Point mutations in a minibinder against a phage protein

Target, a phage protein: MALEITKTTRLVGNLKIGDEVVKQYTVDVDEHGVSTVSEFLYHSELYAEHRHEMRNQEKLFRDKRYELEDAVLAEIESNKKEQ

Starting minibinder: MVSMEMILETTFNVSGDGLRITLRFPFEADGDNEEEYERAEREIRRIMREFRMSREMRREMDQTLRLLDVLFRRRER

Predicted structure:
């Protein structure tokens, strides 16, 4: 029997000001396309002081998360059709 | 300056041999990632050459390259 392969994909976002990581996001997407999102806020005061720019950068992360999720689902669907 | 550092991390587990491979590909959400993509492509193709990879693993590596192509697209031209 052939070797079993499992693949997991993670997208990490480090929201930074200068060299300081203010907030970290992690999206784990499994082999079935199911995603789990977590985040950790390191510096709430810095986030609040730059809220508008922080939120703009978070939007960029969210867009990439959706692109990743869509791409994983498309690959799963393509594999089903090949089989 | 406020920025978002992004890292795509993909982990392959191959049962039977206990092999575990983790690849990490940094990129920018709103920047030009062409150089990063070319570097990642070279790394993946090198791994495929240097390791005796099954047909299934090669398929997974090809899928990873397609994911990188999607994620590394510039937000602006």
């Amino acid at each position: 029997m052939a070797l079993e392969i499992t693949k997991t994909t993670r997208l990490v976002g480090n929201l930074k000001i200068g060299d300081e990581v203010v907030k970290q996001y992690t999206v784990d997407v499994d082999e079935h396309g199911v995603s789990t999102v977590s985040e950790f806020l390191y510096h709430s005061e810095l986030y609040a002081e730059h809220r508008h720019e922080m939120r703009n950068q978070e939007k960029l992360f969210r867009d990439k998360r959706y692109e990743l999720e869509d791409a994983v689902l498309a690959e799963i669907e393509s594999n089903k059709k090949e089989q | 300056m406020v920025s978002m550092e992004m890292i795509l991390e993909t982990t392959f587990n191959v049962s039977g041999d206990g092999l575990r491979i983790t690849l990490r590909f940094p990129f920018e959400a709103d920047g030009d990632n062409e150089e990063e993509y070319e570097r990642a492509e070279r790394e993946i193709r090198r791994i495929m050459r240097e390791f005796r990879m099954s047909r299934e693993m090669r398929r997974e590596m090809d899928q990873t390259l397609r994911l990188l192509d999607v994620l590394f697209r510039r937000r602006e031209r």

All structures and binding outcomes here are computed predictions, not measurements.

Candidate 1. The predicted interaction between the target and the M6V variant is unaffected relative to the starting design, which serves as the parent. Met6, on the binder's first strand, rests against target Leu11, Phe61 and Lys64. Valine keeps Leu11 and Phe61 but loses Lys64, while binder Leu8 also settles against Leu11. A shorter hydrophobic side chain seems adequate here, but the parent stays as it is.

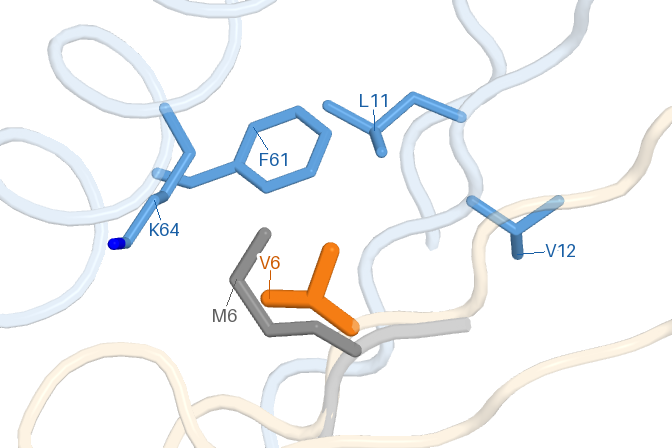
M6V beside target Leu11, Val12, Phe61 and Lys64, with the old side chain in gray, the new one in orange and target residues in blue. In every panel, a dashed line is a polar contact in that particular model; the description keeps to bonds found in a majority of the models.

Candidate 2. For the D17V variant, binding to the target probably persists unchanged. Asp17 lies in a binder loop and has no lasting contact with the target. Valine only grazes target Leu3, presumably burying too little nonpolar surface to matter. The mutation is not kept.

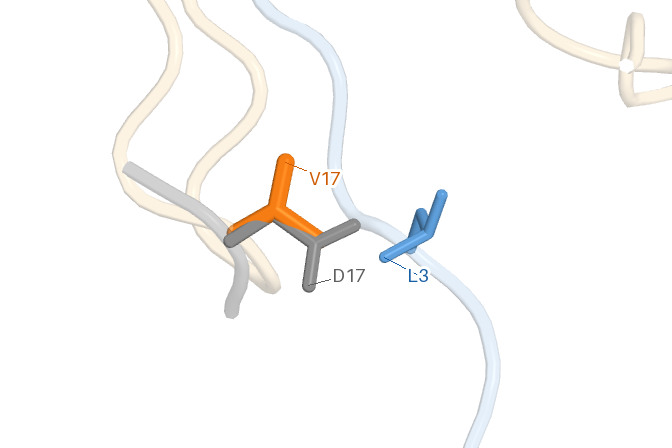
D17V, shown with target Leu3.

Candidate 3. Consider M57L. Relative to the parent, predicted affinity is neither raised nor lowered. Met57, in the binder's second helix, leans on target Ile5, and leucine does the same. These similarly sized hydrophobic residues appear interchangeable here, and Met57 stays.

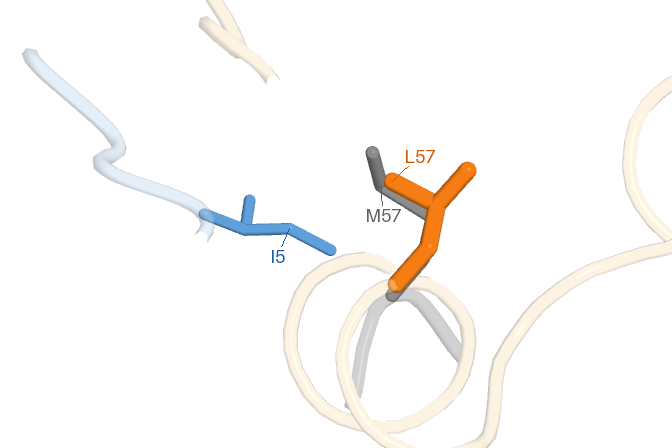
M57L, shown with target Ile5.

Candidate 4. The expected effect of R75K is that binding gets neither stronger nor weaker. Arg75, in the binder's C-terminal loop, lies against target Leu60 and forms a salt bridge with target Asp63. Lysine retains the positive charge but sits against target Glu67 instead, suggesting that the original pairing is dispensable. The parent keeps Arg75.

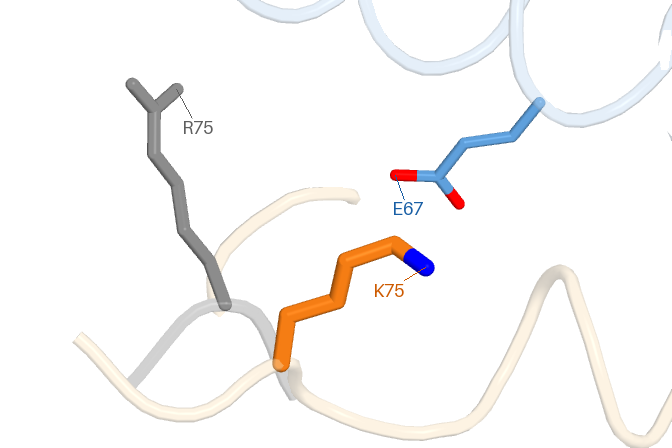
R75K near target Glu67, with the old binder superimposed on the new pose.

Candidate 5. The modelled complex with the binder bearing R66M is likely no different in strength from the parent's. Arg66, in the binder's second helix, makes a salt bridge with target Glu75. Methionine replaces this with packing against target Ala71 and Glu75, possibly an even trade. It is not adopted.

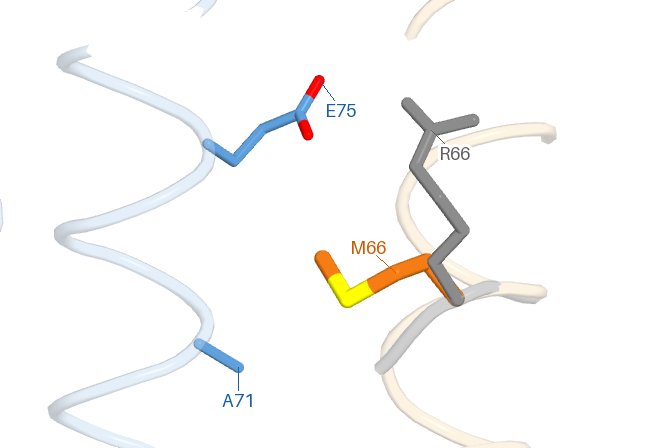
R66M beside target Ala71 and Glu75.

Candidate 6. From what the model says, D17I likely has no effect on binding. Where the binder's loop aspartate has no consistent partner, isoleucine brushes target Met1 and Leu3. As with valine, the contact seems too glancing for added hydrophobicity to help. Asp17 remains.

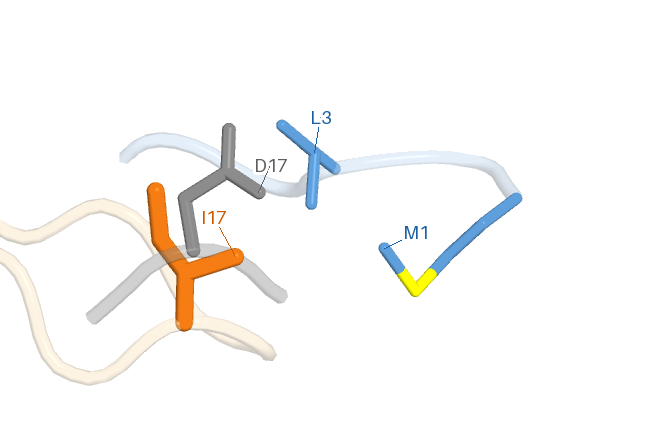
D17I, shown with target Met1 and Leu3.

Candidate 7. The computed interaction between the target and the E60I variant is about as strong as before. Glu60, in the binder's second helix, touches target Lys7 and pairs with its charge. Isoleucine gives up that salt bridge and packs against target Ile5 and Lys7. Elsewhere, binder Arg59 meets target Glu82, while binder Gln63 loses its hydrogen bond to Lys7 and binder Arg66 its salt bridge to target Glu75. New packing may offset the polar losses, and the parent is retained.

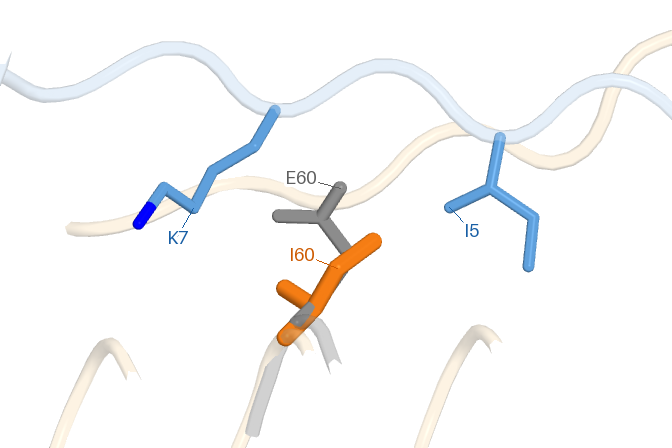
E60I beside target Ile5 and Lys7.

Candidate 8. For the M1S variant, binding to the target is predicted to improve. The binder's first residue, in a loop, forms a main-chain hydrogen bond with target Gly18 whether it is methionine or serine. The contacts therefore do not explain the gain. The M1S variant becomes the parent.

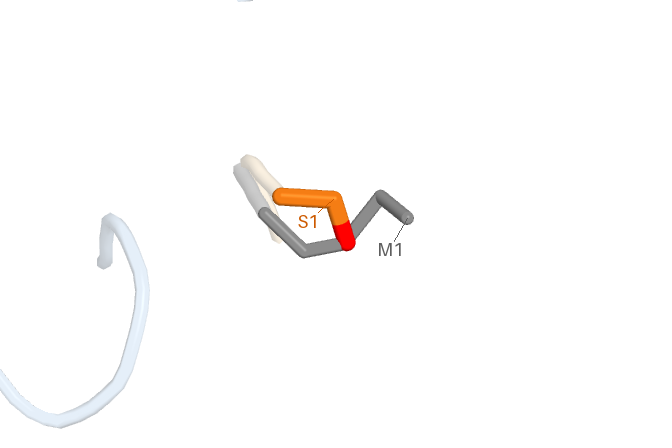
M1S, with no target residue near enough to be drawn.

Candidate 9. Consider T10R. Relative to the parent, the predicted affinity of this binder is raised. Thr10, on the binder's first strand, rests on target Lys7. Arginine keeps that contact and adds a hydrogen bond to target Thr9 and a salt bridge to Glu75 on a target helix. These plausibly outweigh the cost of placing a positive charge near Lys7. Around it, binder Arg66 releases Glu75 and binder Leu67 leaves target Ala71, while binder Glu5 meets target Lys16 and binder Phe12 and Glu60 meet target Ile5. T10R joins M1S in the parent.

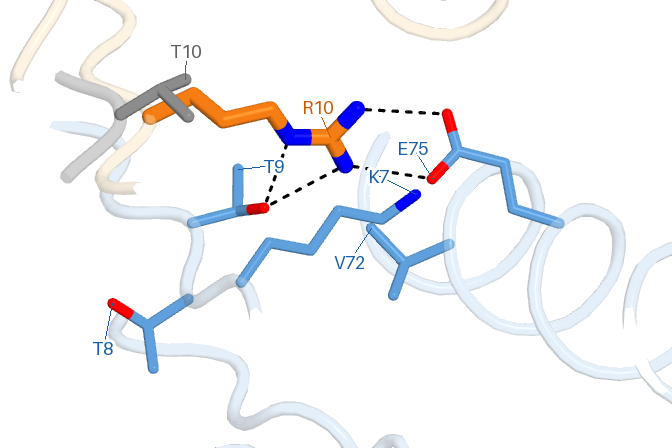
T10R among target Lys7, Thr8, Thr9, Val72 and Glu75.

Candidate 10. N13R is expected to make binding neither stronger nor weaker. Asn13, on the binder's first strand, pairs with target Thr6 through the backbone, and so does arginine. The longer side chain adds no contact, which may be why its identity matters little. Asn13 stays.

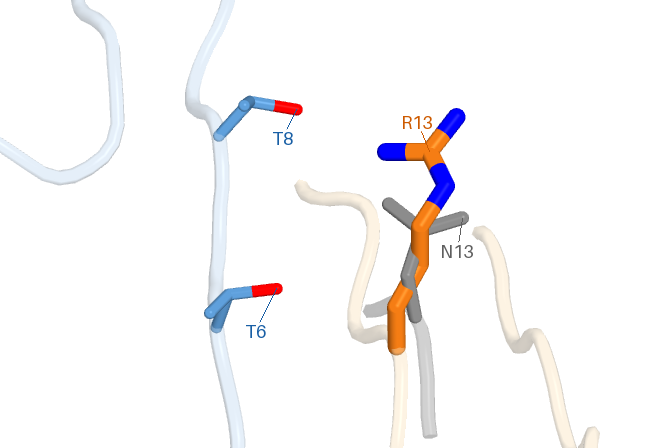
N13R beside target Thr6 and Thr8.

Candidate 11. The modelled complex with the binder bearing R10S is likely looser than with the parent. Serine only skims target Thr8 and Thr9, losing the arginine's packing with target Lys7, hydrogen bond to Thr9 and salt bridge to Glu75. Binder Glu5, Phe12 and Arg59 also lose contacts with target Lys16, Ile5 and Glu82, respectively. New packing of binder Leu8 against target Thr9 and Leu68, and a backbone hydrogen bond between binder Glu60 and Lys7, apparently do not compensate. With threonine and serine both falling short of arginine, reach and positive charge seem to matter here. The parent keeps its Arg10.

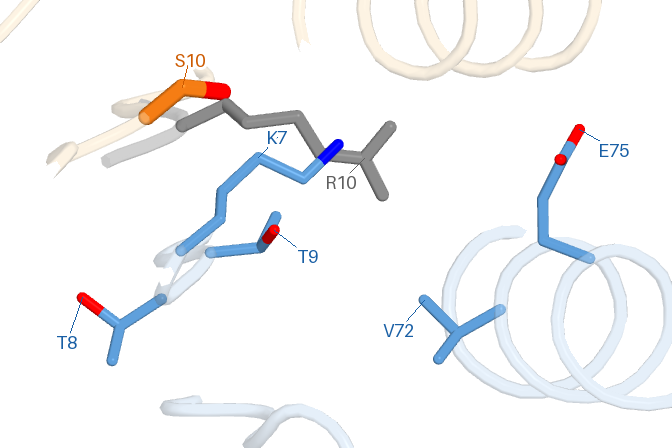
R10S among target Lys7, Thr8, Thr9, Val72 and Glu75.

Candidate 12. The predicted strength of the interaction between the target and the I7W variant is unaffected. Ile7, on the binder's first strand, pairs backbone to backbone with target Val12. Tryptophan preserves this and lays its ring against target Val12 and Asn14. Binder Leu8 also gains contact with target Thr9 and Leu68, and binder Leu67 with target Ala71. It is unclear why the extra packing brings no benefit. Ile7 is retained.

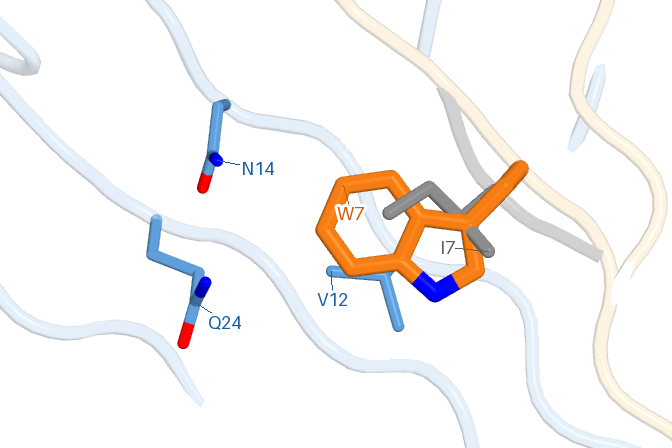
I7W beside target Val12, Asn14 and Gln24.

Candidate 13. For the E9G variant, predicted binding persists unchanged. Glu9, on the binder's first strand, hydrogen-bonds to target Arg10 through the main chain and also lies against it. Glycine keeps only the hydrogen bond, suggesting that the backbone does the useful work at this position. The mutation is not carried forward.

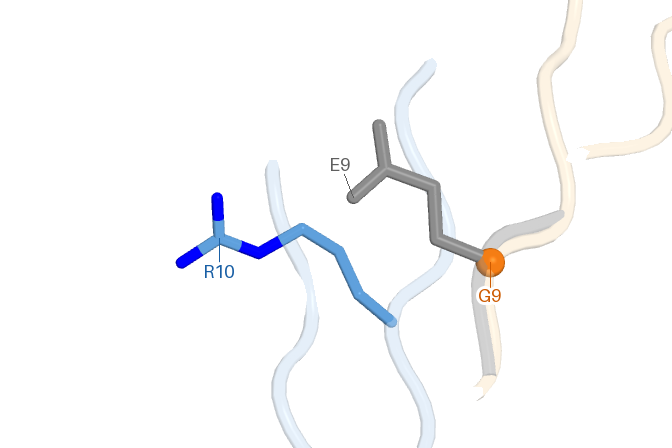
E9G, shown with target Arg10.

Candidate 14. Consider M4H. Computed affinity is neither raised nor lowered relative to the parent. Met4, on the binder's first strand, nestles among target Gly13, Asn14, Leu15, Tyr25, Gln57 and Phe61, with a backbone hydrogen bond to Gln57. Histidine hydrogen-bonds to Gln57 but loses the packing, and binder Ser1 loses its bond to target Gly18. Binder Val2 and Ala29 gain contacts with target His50 and Lys64, respectively, though these do not clearly explain how so much loss is tolerated. Met4 remains.

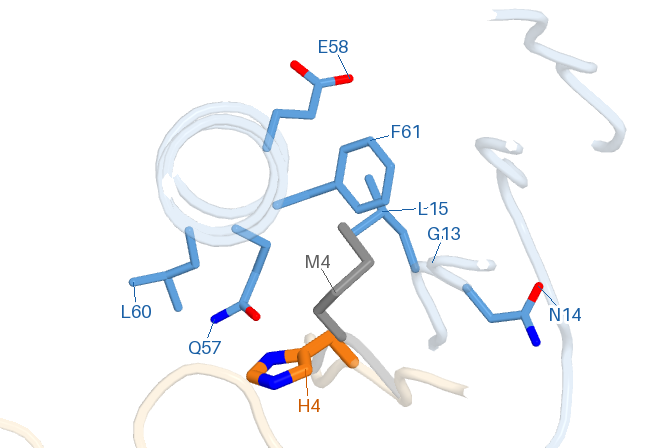
M4H among target Gly13, Asn14, Leu15, Gln57, Glu58, Leu60 and Phe61.

Candidate 15. The expected effect of S15Q is that binding gets neither stronger nor weaker. Ser15, in the loop after the binder's first strand, pairs with the main chain of target Glu4 and also bonds to it through its hydroxyl. Glutamine keeps the pairing and exchanges the hydroxyl bond for packing against Glu4, apparently at no net cost. Ser15 stays.

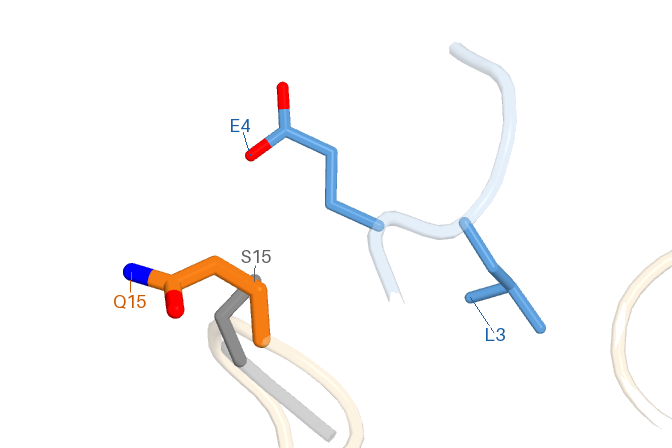
S15Q beside target Leu3 and Glu4.

Candidate 16. The complex formed by the target and the binder bearing E9Y is predicted to be about as tight as with the parent. Tyrosine keeps the glutamate's backbone bond and packing with target Arg10, and extends to target Val12. Since glycine and tyrosine both match glutamate, this strand position seems indifferent to side-chain size. The parent keeps Glu9.

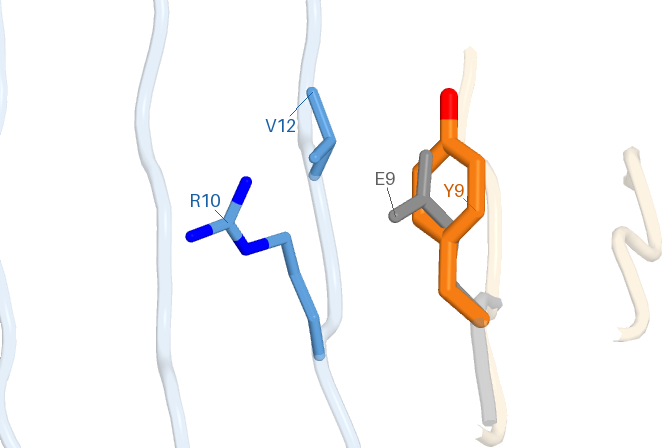
E9Y beside target Arg10 and Val12.

Candidate 17. According to the model, E5K likely has no effect on binding. Glu5, on the binder's first strand, bonds to target Asn14 through both backbone and side chain, and touches target Lys16. Lysine loses the side-chain bond but keeps the rest. Tolerance of this charge reversal again suggests that backbone pairing is the main contribution. Glu5 is retained.

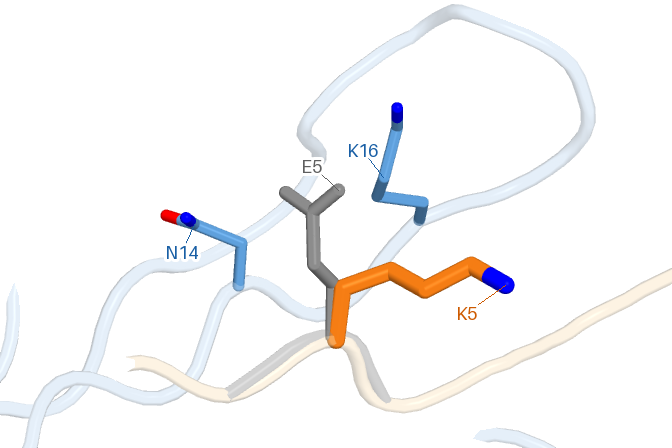
E5K beside target Asn14 and Lys16.

The best design overall is M1S/T10R. It is predicted to bind far better than the starting design, and its interface is modelled with confidence.

Final sequence: SVSMEMILERTFNVSGDGLRITLRFPFEADGDNEEEYERAEREIRRIMREFRMSREMRREMDQTLRLLDVLFRRRER

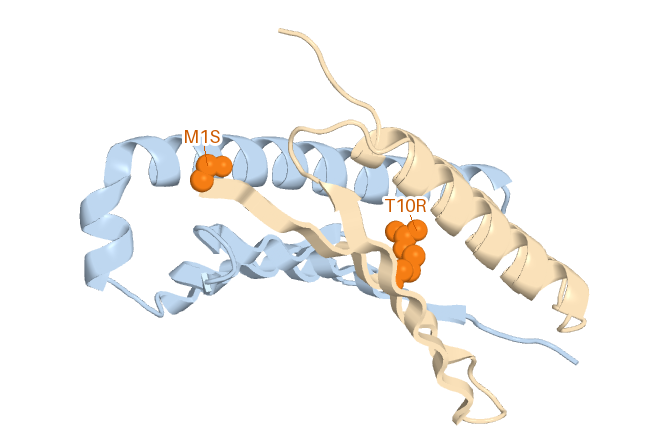
The final complex, with the target in pale blue, the binder in pale orange and the M1S/T10R side chains as orange spheres.

The predictions favor a binder that lays a strand along the target's own, with binder positions 1, 3, 5, 7, 9, 11, 13 and 15 pairing through the backbone from target Gly18 back to Glu4. The substitutions tried at 5, 7, 9, 13 and 15 are all tolerated. Two side-chain preferences emerge in the binder: serine over methionine at position 1, for reasons the contacts leave open, and arginine at position 10, where a long, positive side chain reaches target Thr9 and Glu75.

Nonpolar binder residues supply much of the modelled packing. Val2, Met4, Met6 and Phe27 cover the target region around Leu11, Leu15, Ile17 and Phe61. Binder Phe12, Val14 and Met57 cover target Leu3 and Ile5, and binder Leu67 and Leu71 meet target Leu68. There is latitude here, since valine at 6, leucine at 57 and even histidine at 4 leave predicted binding about level. Binder Arg59, Glu60, Gln63 and Arg75 add polar contacts, although the salt bridges at 60 and 75 seem replaceable in the starting design.

The change the predictions argue against is a short side chain, such as serine or threonine, at binder position 10. They also offer no reward for hydrophobic residues at loop position 17 or for aromatic bulk at strand positions 7 and 9.